Side-chain preferences of a minibinder against CheX

A leucine marks the end of one helix of the bacterial chemotaxis protein CheX, just before the chain turns into a loop of glycine and aspartate. It belongs to a largely helical site, where nonpolar side chains mix with acidic and other polar ones, that is the target here for a 77-residue minibinder. All structures and changes in binding described below come from computation, not experiment.

Target sequence: MLDTIDYSVKHFFKHILRSKLETTNSLDNAEYYGASICLGDNVKELSCYLIFKKESLQALASRLLGDDAKMSEDDYCDLCKEVANQIIGYAKRLLADAYDDYTISVPEYLGKVKDFKLGFTHEFFYKLEENTFCVGIIEKKK

Starting binder sequence: GPLSEEEVRALVREAAEIYRSGLSFSERLRRMDGVAARLAASKDPDSVDAFFSGLEELPPRVSENLANATRFLLLAY

Backbone model:
């Protein structure tokens, strides 16, 4: 599941948004917004946390609908949740090509994320146009 | 079913109007979801390709961004 999630992130930015994505080792010290979505099978559940620097969401929005589209807090919420749904939803579809039954939750908006000590068992760090974001994962056995 | 040439051109014009609307990001995205839904409902790859080709007649930045938005929204369908 972990490699498929990383692949789905890269696929989303490269093929859907036609944008250059880099990997990195950490997040900048900045204001972040988060959404969570769960992906599970009959053995285990991954709580997937997608955490975006505000400027990363602004860059993403600009690549969709232009620099002049004003964004409210509700817009950051909606975009954050939709990106989480698309990335983890695609990962689920790739996994479902195998025989396994997978479940996915609806995305939930976490608000502003001030503490990155959420106890992630796995982390992936990315950079879009100088702005960082993270996919943090808490794996739990059922 | 397949979209007529006129229907595809109407969708391209609608996308361009949304982009230049002055509306908030959320409202532009909601309206673009309507465009994506029409494309998905056609169940016709040629209609979708015609829409993307039609976008290329717009200024390059507008064309690129609307293509990105449409691809993003079509993932849900």
């Amino acid at each position: 599941m972990l490699d498929t999630i990383d692949y789905s992130v890269k696929h989303f930015f490269k093929h859907i948004l036609r944008s250059k994505l880099e990997t990195t080792n950490s997040l900048d010290n900045a204001e972040y917004y988060g959404a969570s979505i769960c992906l599970g099978d009959n053995v285990k559940e991954l709580s997937c946390y997608l955490i975006f620097k505000k400027e990363s969401l602004q860059a993403l929005a600009s690549r969709l609908l232009g620099d002049d589209a004003k964004m409210s807090e509700d817009d950051y919420c909606d975009l954050c949740k939709e990106v989480a749904n698309q990335i983890i939803g695609y990962a689920k579809r790739l996994l479902a090509d195998a025989y396994d039954d997978y479940t996915i939750s609806v995305p939930e908006y976490l608000g502003k994320v001030k503490d990155f000590k959420l106890g992630f068992t796995h982390e992936f760090f990315y950079k879009l146009e100088e702005n960082t974001f993270c996919v943090g994962i808490i794996e739990k056995k059922k | 079913g397949p979209l007529s040439e006129e229907e595809v051109r109407a969708l391209v014009r609608e996308a361009a109007e949304i982009y230049r609307s002055g509306l908030s990001f959320s409202e532009r995205l909601r309206r673009m979801d309507g465009v994506a839904a029409r494309l998905a409902a056609s169940k016709d790859p040629d209609s979708v390709d015609a829409f993307f080709s039609g976008l290329e007649e717009l200024p390059p930045r507008v064309s690129e961004n609307l293509a990105n938005a449409t691809r993003f929204l079509l993932l849900a369908y």

In the starting model, binder helices 1 and 2 lie against the target's Leu65, while helix 4 runs past the target's Leu64 towards Phe12 and Gln86. Each step makes substitutions in the current lead, initially this starting design, and is compared with it.

Step 1. Y19F with R28I is predicted to bind far worse, and both are dropped. In helix 2, binder Arg28 had hydrogen-bonded to the backbone of target Leu65 and formed a salt bridge with Asp68; isoleucine can only rest against Leu65. In helix 1, Phe19 trades the target's Gly66 for Leu64. Losing the arginine's polar bonds is a plausible cause, though the two substitutions cannot be separated.

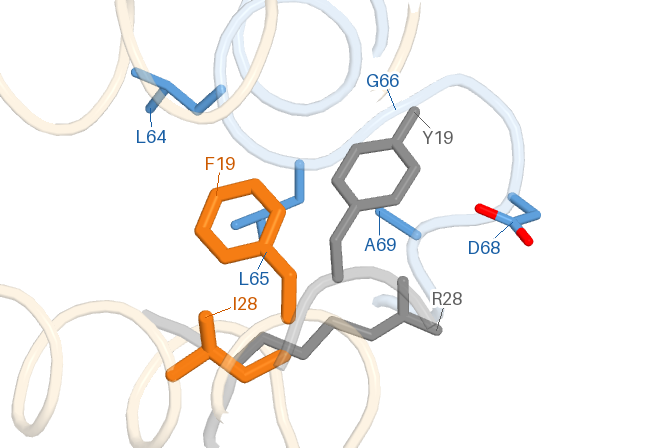
R28I and Y19F beside target Leu64, Leu65, Gly66 and Asp68, with old side chains gray, new ones orange and target residues blue. Only one of the repeated predictions is pictured each time, with dashes for its possible hydrogen bonds; the description keeps to bonds found in a majority of the models.

Step 2. L23E with A76S improves predicted binding, and the pair becomes part of the current lead. Both lie in binder loops. Ala76 only grazed target Gln86, whereas Ser76 hydrogen-bonds to it through both backbone and side chain, a small hydroxyl being a natural partner for an amide. Leu23 had hardly met the target and Glu23 makes no lasting contact, so the serine is the likelier contributor, although it is not tested alone.

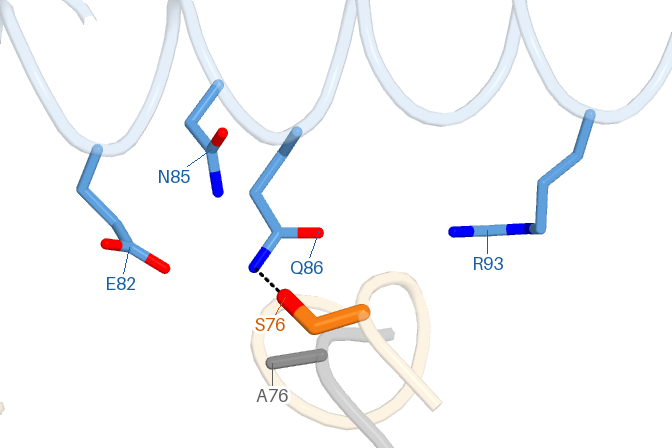
A76S with target Glu82, Asn85, Gln86 and Arg93.

Step 3. S26L with F72W is expected to hurt, so neither is kept. Binder Ser26, in helix 2, loses its side-chain hydrogen bonds to target Asp75 and Asp78, which leucine cannot make. In helix 4, Trp72 retains the phenylalanine's packing partners and adds target Leu79, but backbone hydrogen bonds from binder positions 72 and 76 to target Gln86 disappear. The larger ring may displace this end of the binder.

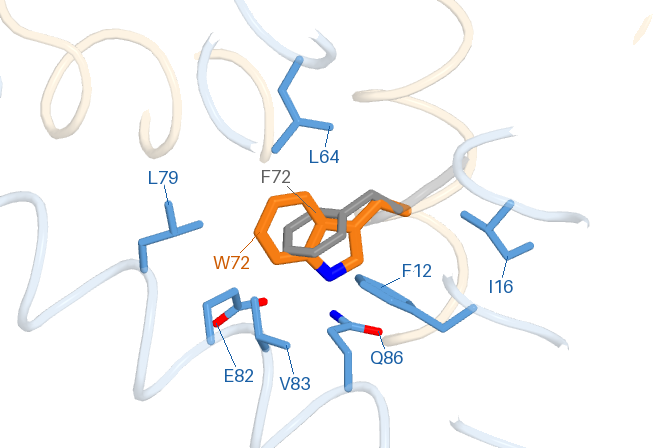
F72W among target Phe12, Leu64, Leu79, Glu82, Val83 and Gln86.

Step 4. With Y77R, predicted affinity increases, and the arginine is carried forward. The binder's terminal tyrosine had no persistent partner, while Arg77 hydrogen-bonds to target Arg93 through its backbone. Binder Leu29 and Leu73 also settle against target Glu82. Since the new bond does not use the arginine side chain, the benefit may come from a repositioned chain end.

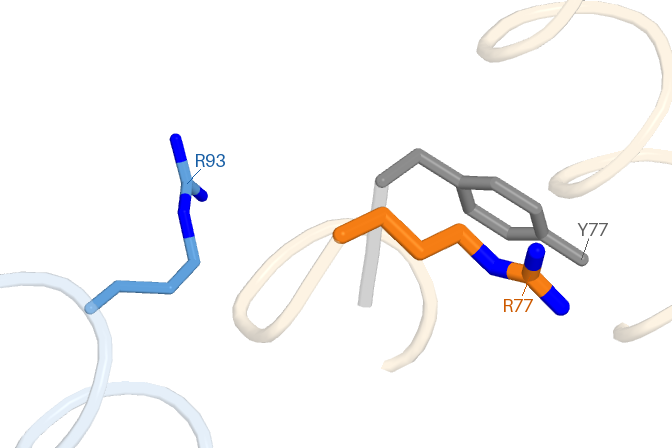
Y77R near target Arg93.

Step 5. F25I with L75K reduces predicted binding sharply, and the current lead stands. Binder Phe25, in helix 2, spanned target Ala61, Leu65, Met71, Asp75 and Leu79; the shorter isoleucine no longer reaches Met71 or Leu79. In helix 4, Lys75 gives up the leucine's contacts with target Phe12 and Gln86, touching Ile16 and Tyr90 instead. Both substitutions disturb nonpolar packing, and either could be responsible.

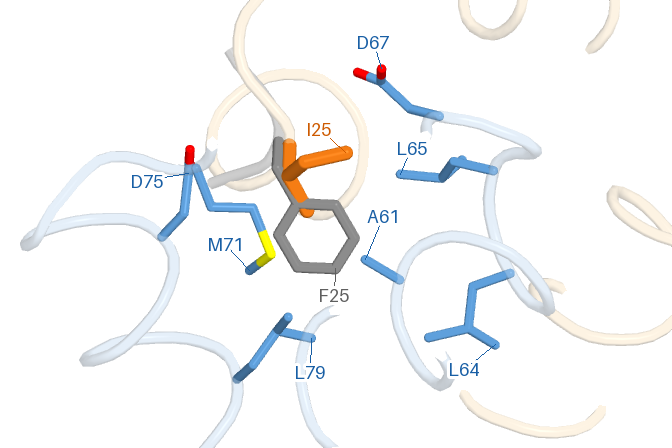
F25I with target Ala61, Leu65, Met71, Asp75 and Leu79.

Step 6. Y19E with L73A lowers predicted affinity and is set aside. Binder Tyr19 covered target Leu65 and Gly66, but glutamate merely brushes the leucine, an unsuitable neighbor for a charge. In helix 4, Ala73 loses the packing against target Glu82 and the backbone hydrogen bond to Gln86. The cost may be shared between these two thinned patches.

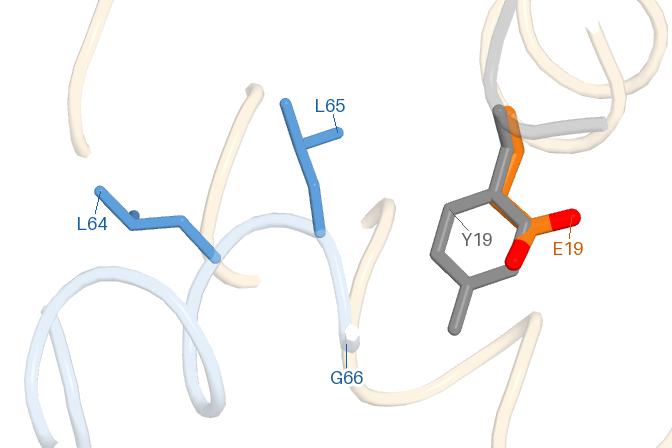
Y19E beside target Leu64, Leu65 and Gly66.

Step 7. V48E with A69V is expected to help, and both enter the current lead. In helix 4, binder Ala69 touched only target Leu64, whereas valine reaches Leu65 too, plausibly filling a small nonpolar gap. Position 48, in helix 3, has no regular contact with the target before or after. The contacts therefore point to the valine, without excluding an indirect effect of the glutamate.

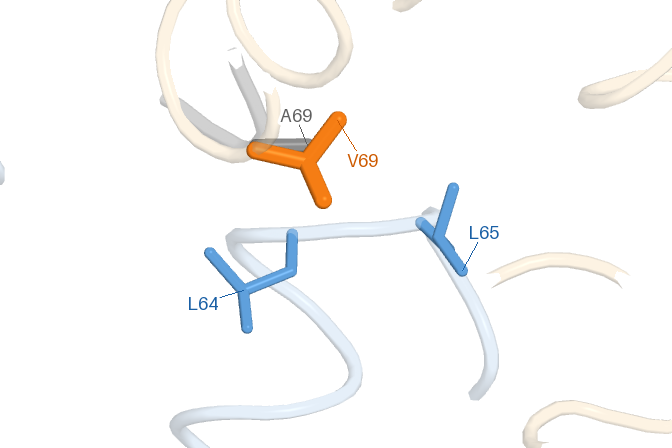
A69V against target Leu64 and Leu65.

Step 8. Y19L with F25Y is predicted to bind much worse and is discarded. Binder Leu19 keeps target Leu65 but loses Gly66, while Tyr25 has the same partners as the phenylalanine. These modest contact changes do not explain so large a decline. One possibility is that the added hydroxyl is poorly accommodated near target Met71 and Leu79; another is that position 19 needs its tyrosine.

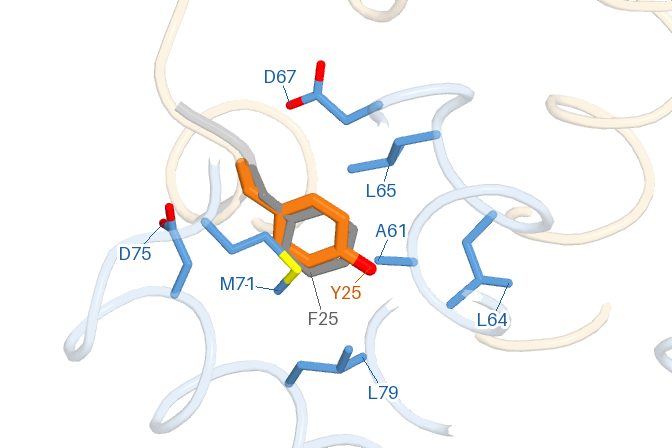
F25Y with target Ala61, Leu65, Met71, Asp75 and Leu79.

Step 9. F72R causes a large fall in predicted affinity and is not retained. Binder Phe72 sat among target Phe12, Leu64, Glu82, Val83 and Gln86, and with arginine the complex can no longer be modelled reliably. This single substitution suggests that the pocket rejects a charged group, even with a glutamate at its edge.

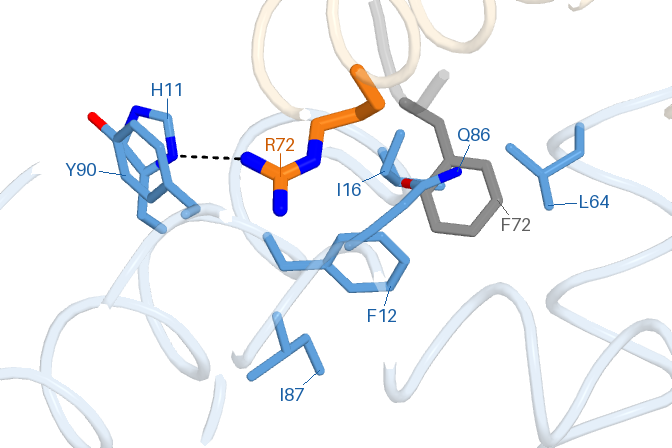
F72R near target Phe12, Ile16, Leu64 and Gln86.

Step 10. With L75D, predicted binding is greatly reduced, so the leucine stays. Binder Leu75 lay against target Phe12, Gln86 and Tyr90. Aspartate loses all of these, keeps the backbone hydrogen bond to Arg93 and touches Ile16. Together with the lysine of step 5, this suggests that the aromatic surface prefers a nonpolar partner to either charge.

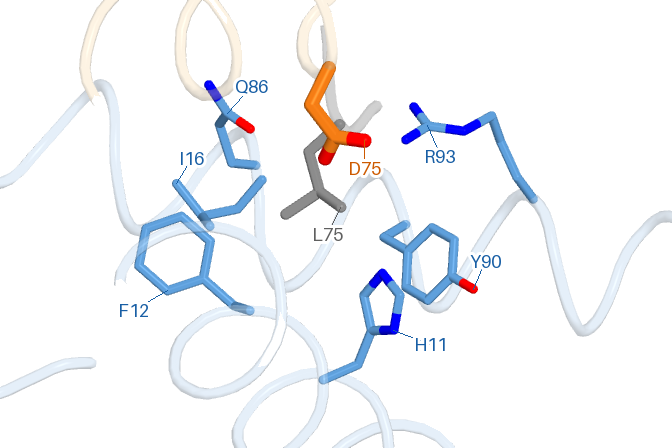
L75D with target Phe12, Ile16, Gln86, Tyr90 and Arg93.

Step 11. S26F with N68T is predicted to bind worse, leaving the current lead unchanged. Binder Phe26 lies across target Asp74, Asp75 and Asp78, but of the serine's hydrogen bonds only the one made by its backbone survives. In helix 4, Thr68 still touches target Leu17 but loses the asparagine's bond to the backbone of Arg63. Added nonpolar contact apparently fails to repay the lost hydrogen bonds.

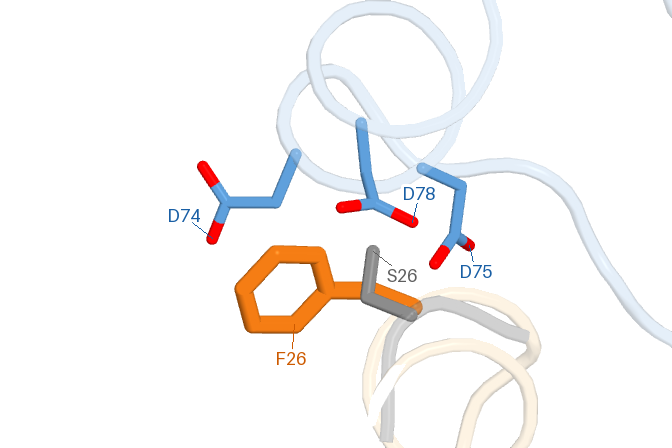
S26F beside target Asp74, Asp75 and Asp78.

Step 12. F25R with F72I is expected to hurt severely, and neither is adopted. Both binder phenylalanines leave their largely nonpolar pockets, and no dependable bound arrangement emerges. A charge near target Leu65 and Leu79 is a likely liability, as may be a beta-branched side chain near target Phe12, but their separate effects are unknown.

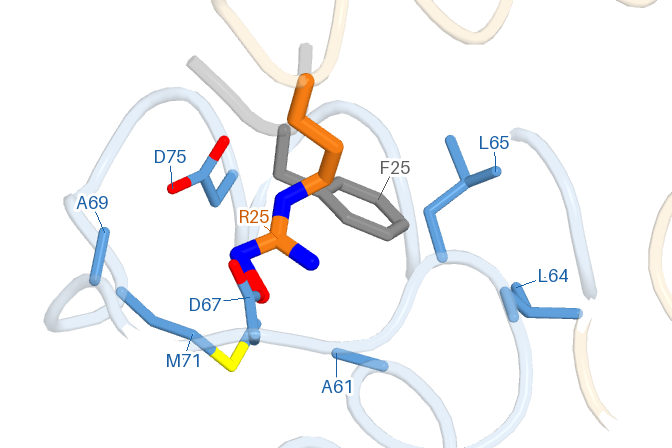
F25R with target Ala61, Leu65, Asp67, Met71 and Asp75.

Step 13. F25M with N65K decreases predicted affinity and is not carried forward. Binder Met25 preserves most of the ring's contacts but loses target Ala61. In helix 4, Lys65 keeps the asparagine's hydrogen bond to the backbone of target Ser62, while exchanging Leu64 for Gly66. Binder Tyr19 also slips off target Leu65. A flexible chain may fill the position 25 pocket less well than a flat ring, though the lysine could contribute.

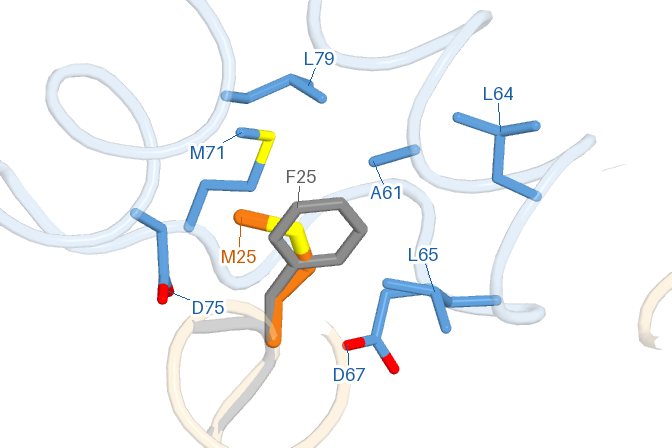
F25M among target Ala61, Leu65, Met71, Asp75 and Leu79.

Step 14. Y19A with R28V weakens predicted binding greatly, and the current lead is kept. Binder Ala19 has no stable contact with the target. Val28 still touches target Leu65, but lacks the arginine's hydrogen bond to that backbone and its salt bridge, which by now is with Asp67. As in step 1, the binder seems to lose its hold on the helix end and adjoining loop.

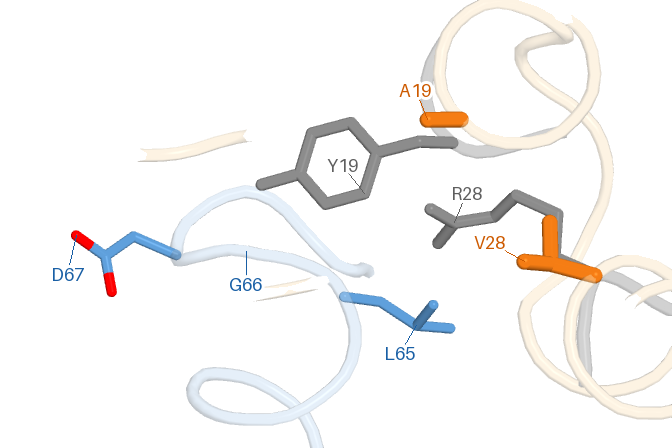
R28V and Y19A with target Leu65, Gly66 and Asp67.

Step 15. N65R with F72L leaves predicted binding essentially unchanged, so the current lead is not replaced. Binder Arg65 keeps the bond to target Ser62 and shifts from Leu64 to Gly66, as lysine did. Leu72 retains target Phe12, Leu64 and Gln86 but loses Glu82 and Val83. An aromatic ring thus seems dispensable here if the replacement is suitably shaped and nonpolar, although the arginine might be offsetting a loss.

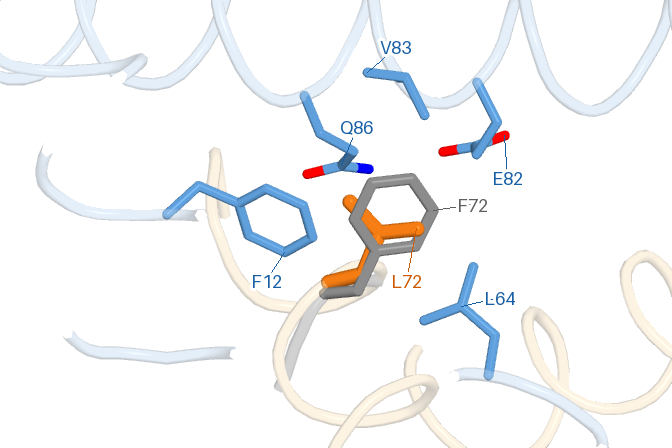
F72L with target Phe12, Leu64, Glu82, Val83 and Gln86.

Step 16. M32I with L66F is predicted to bind far worse, and both are abandoned. Binder Met32 in helix 2 and Leu66 in helix 4 had only glancing contact with target Leu65 and Leu64, respectively, yet the variant cannot be placed on the target with confidence. Interface contacts do not account for this; the binder's own helix packing may be disturbed.

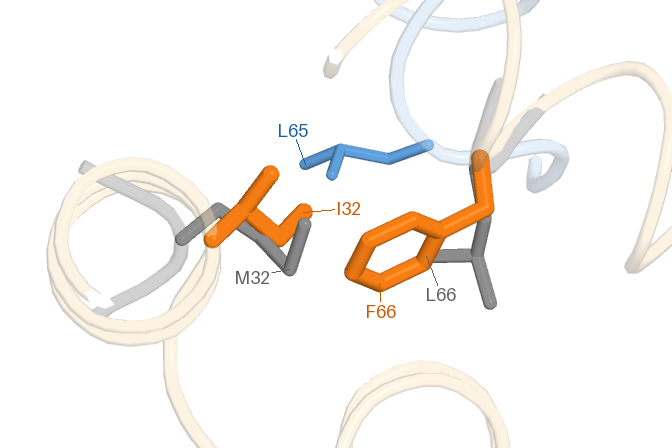
M32I and L66F near target Leu65.

Step 17. S26E with R28M reduces predicted binding drastically, and the current lead remains. The modelled complex is too uncertain for new contacts to be read. Glutamate would bring negative charge to target Asp74, Asp75 and Asp78, where binder Ser26 made hydrogen bonds, and methionine cannot reproduce the salt bridge from binder Arg28 to target Asp67. Either change could be damaging.

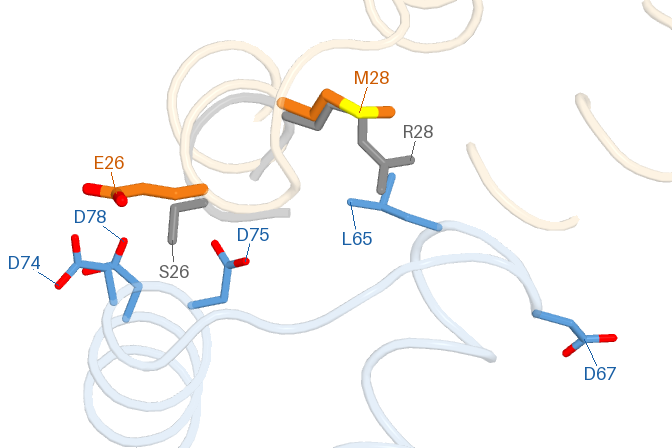
S26E and R28M with target Leu65, Asp67, Asp74, Asp75 and Asp78.

The best design overall is that of step 7, carrying L23E, V48E, A69V, A76S and Y77R. It is predicted to bind far better than the starting design, and its interface is modelled with confidence.

Final binder sequence: GPLSEEEVRALVREAAEIYRSGESFSERLRRMDGVAARLAASKDPDSEDAFFSGLEELPPRVSENLANVTRFLLLSR

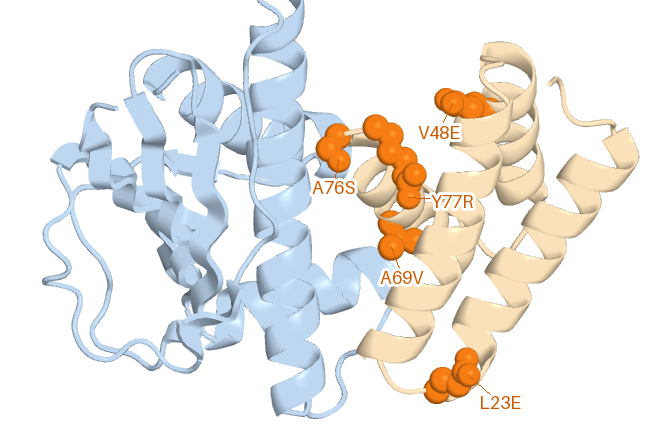
The whole final complex, with the target pale blue, the binder pale orange and side chains that differ from the start shown as orange spheres.

The predictions favor a binder that covers the target's nonpolar patches and hydrogen-bonds around their edges. Binder position 72 needs a nonpolar side chain against target Phe12 and Leu64, with phenylalanine or perhaps leucine, and position 75 favors leucine against target Phe12 and Tyr90. These two have the most direct evidence, since a charged substitution alone is very costly at each. Around target Leu65, paired substitutions support Phe25, Tyr19 and Val69 in the binder.

On the polar rim, the predictions favor binder Ser26 at the target's aspartate cluster, Arg28 at the Leu65 backbone and acidic loop, Asn68 at the Arg63 backbone and Ser76 at Gln86. Binder Arg77 is also favored, with its backbone meeting target Arg93. They argue against charges in the nonpolar pockets, bulky or acidic residues at position 26, nonpolar replacements for Arg28, and reshaping binder Met32 and Leu66 together, however little those two touch the target.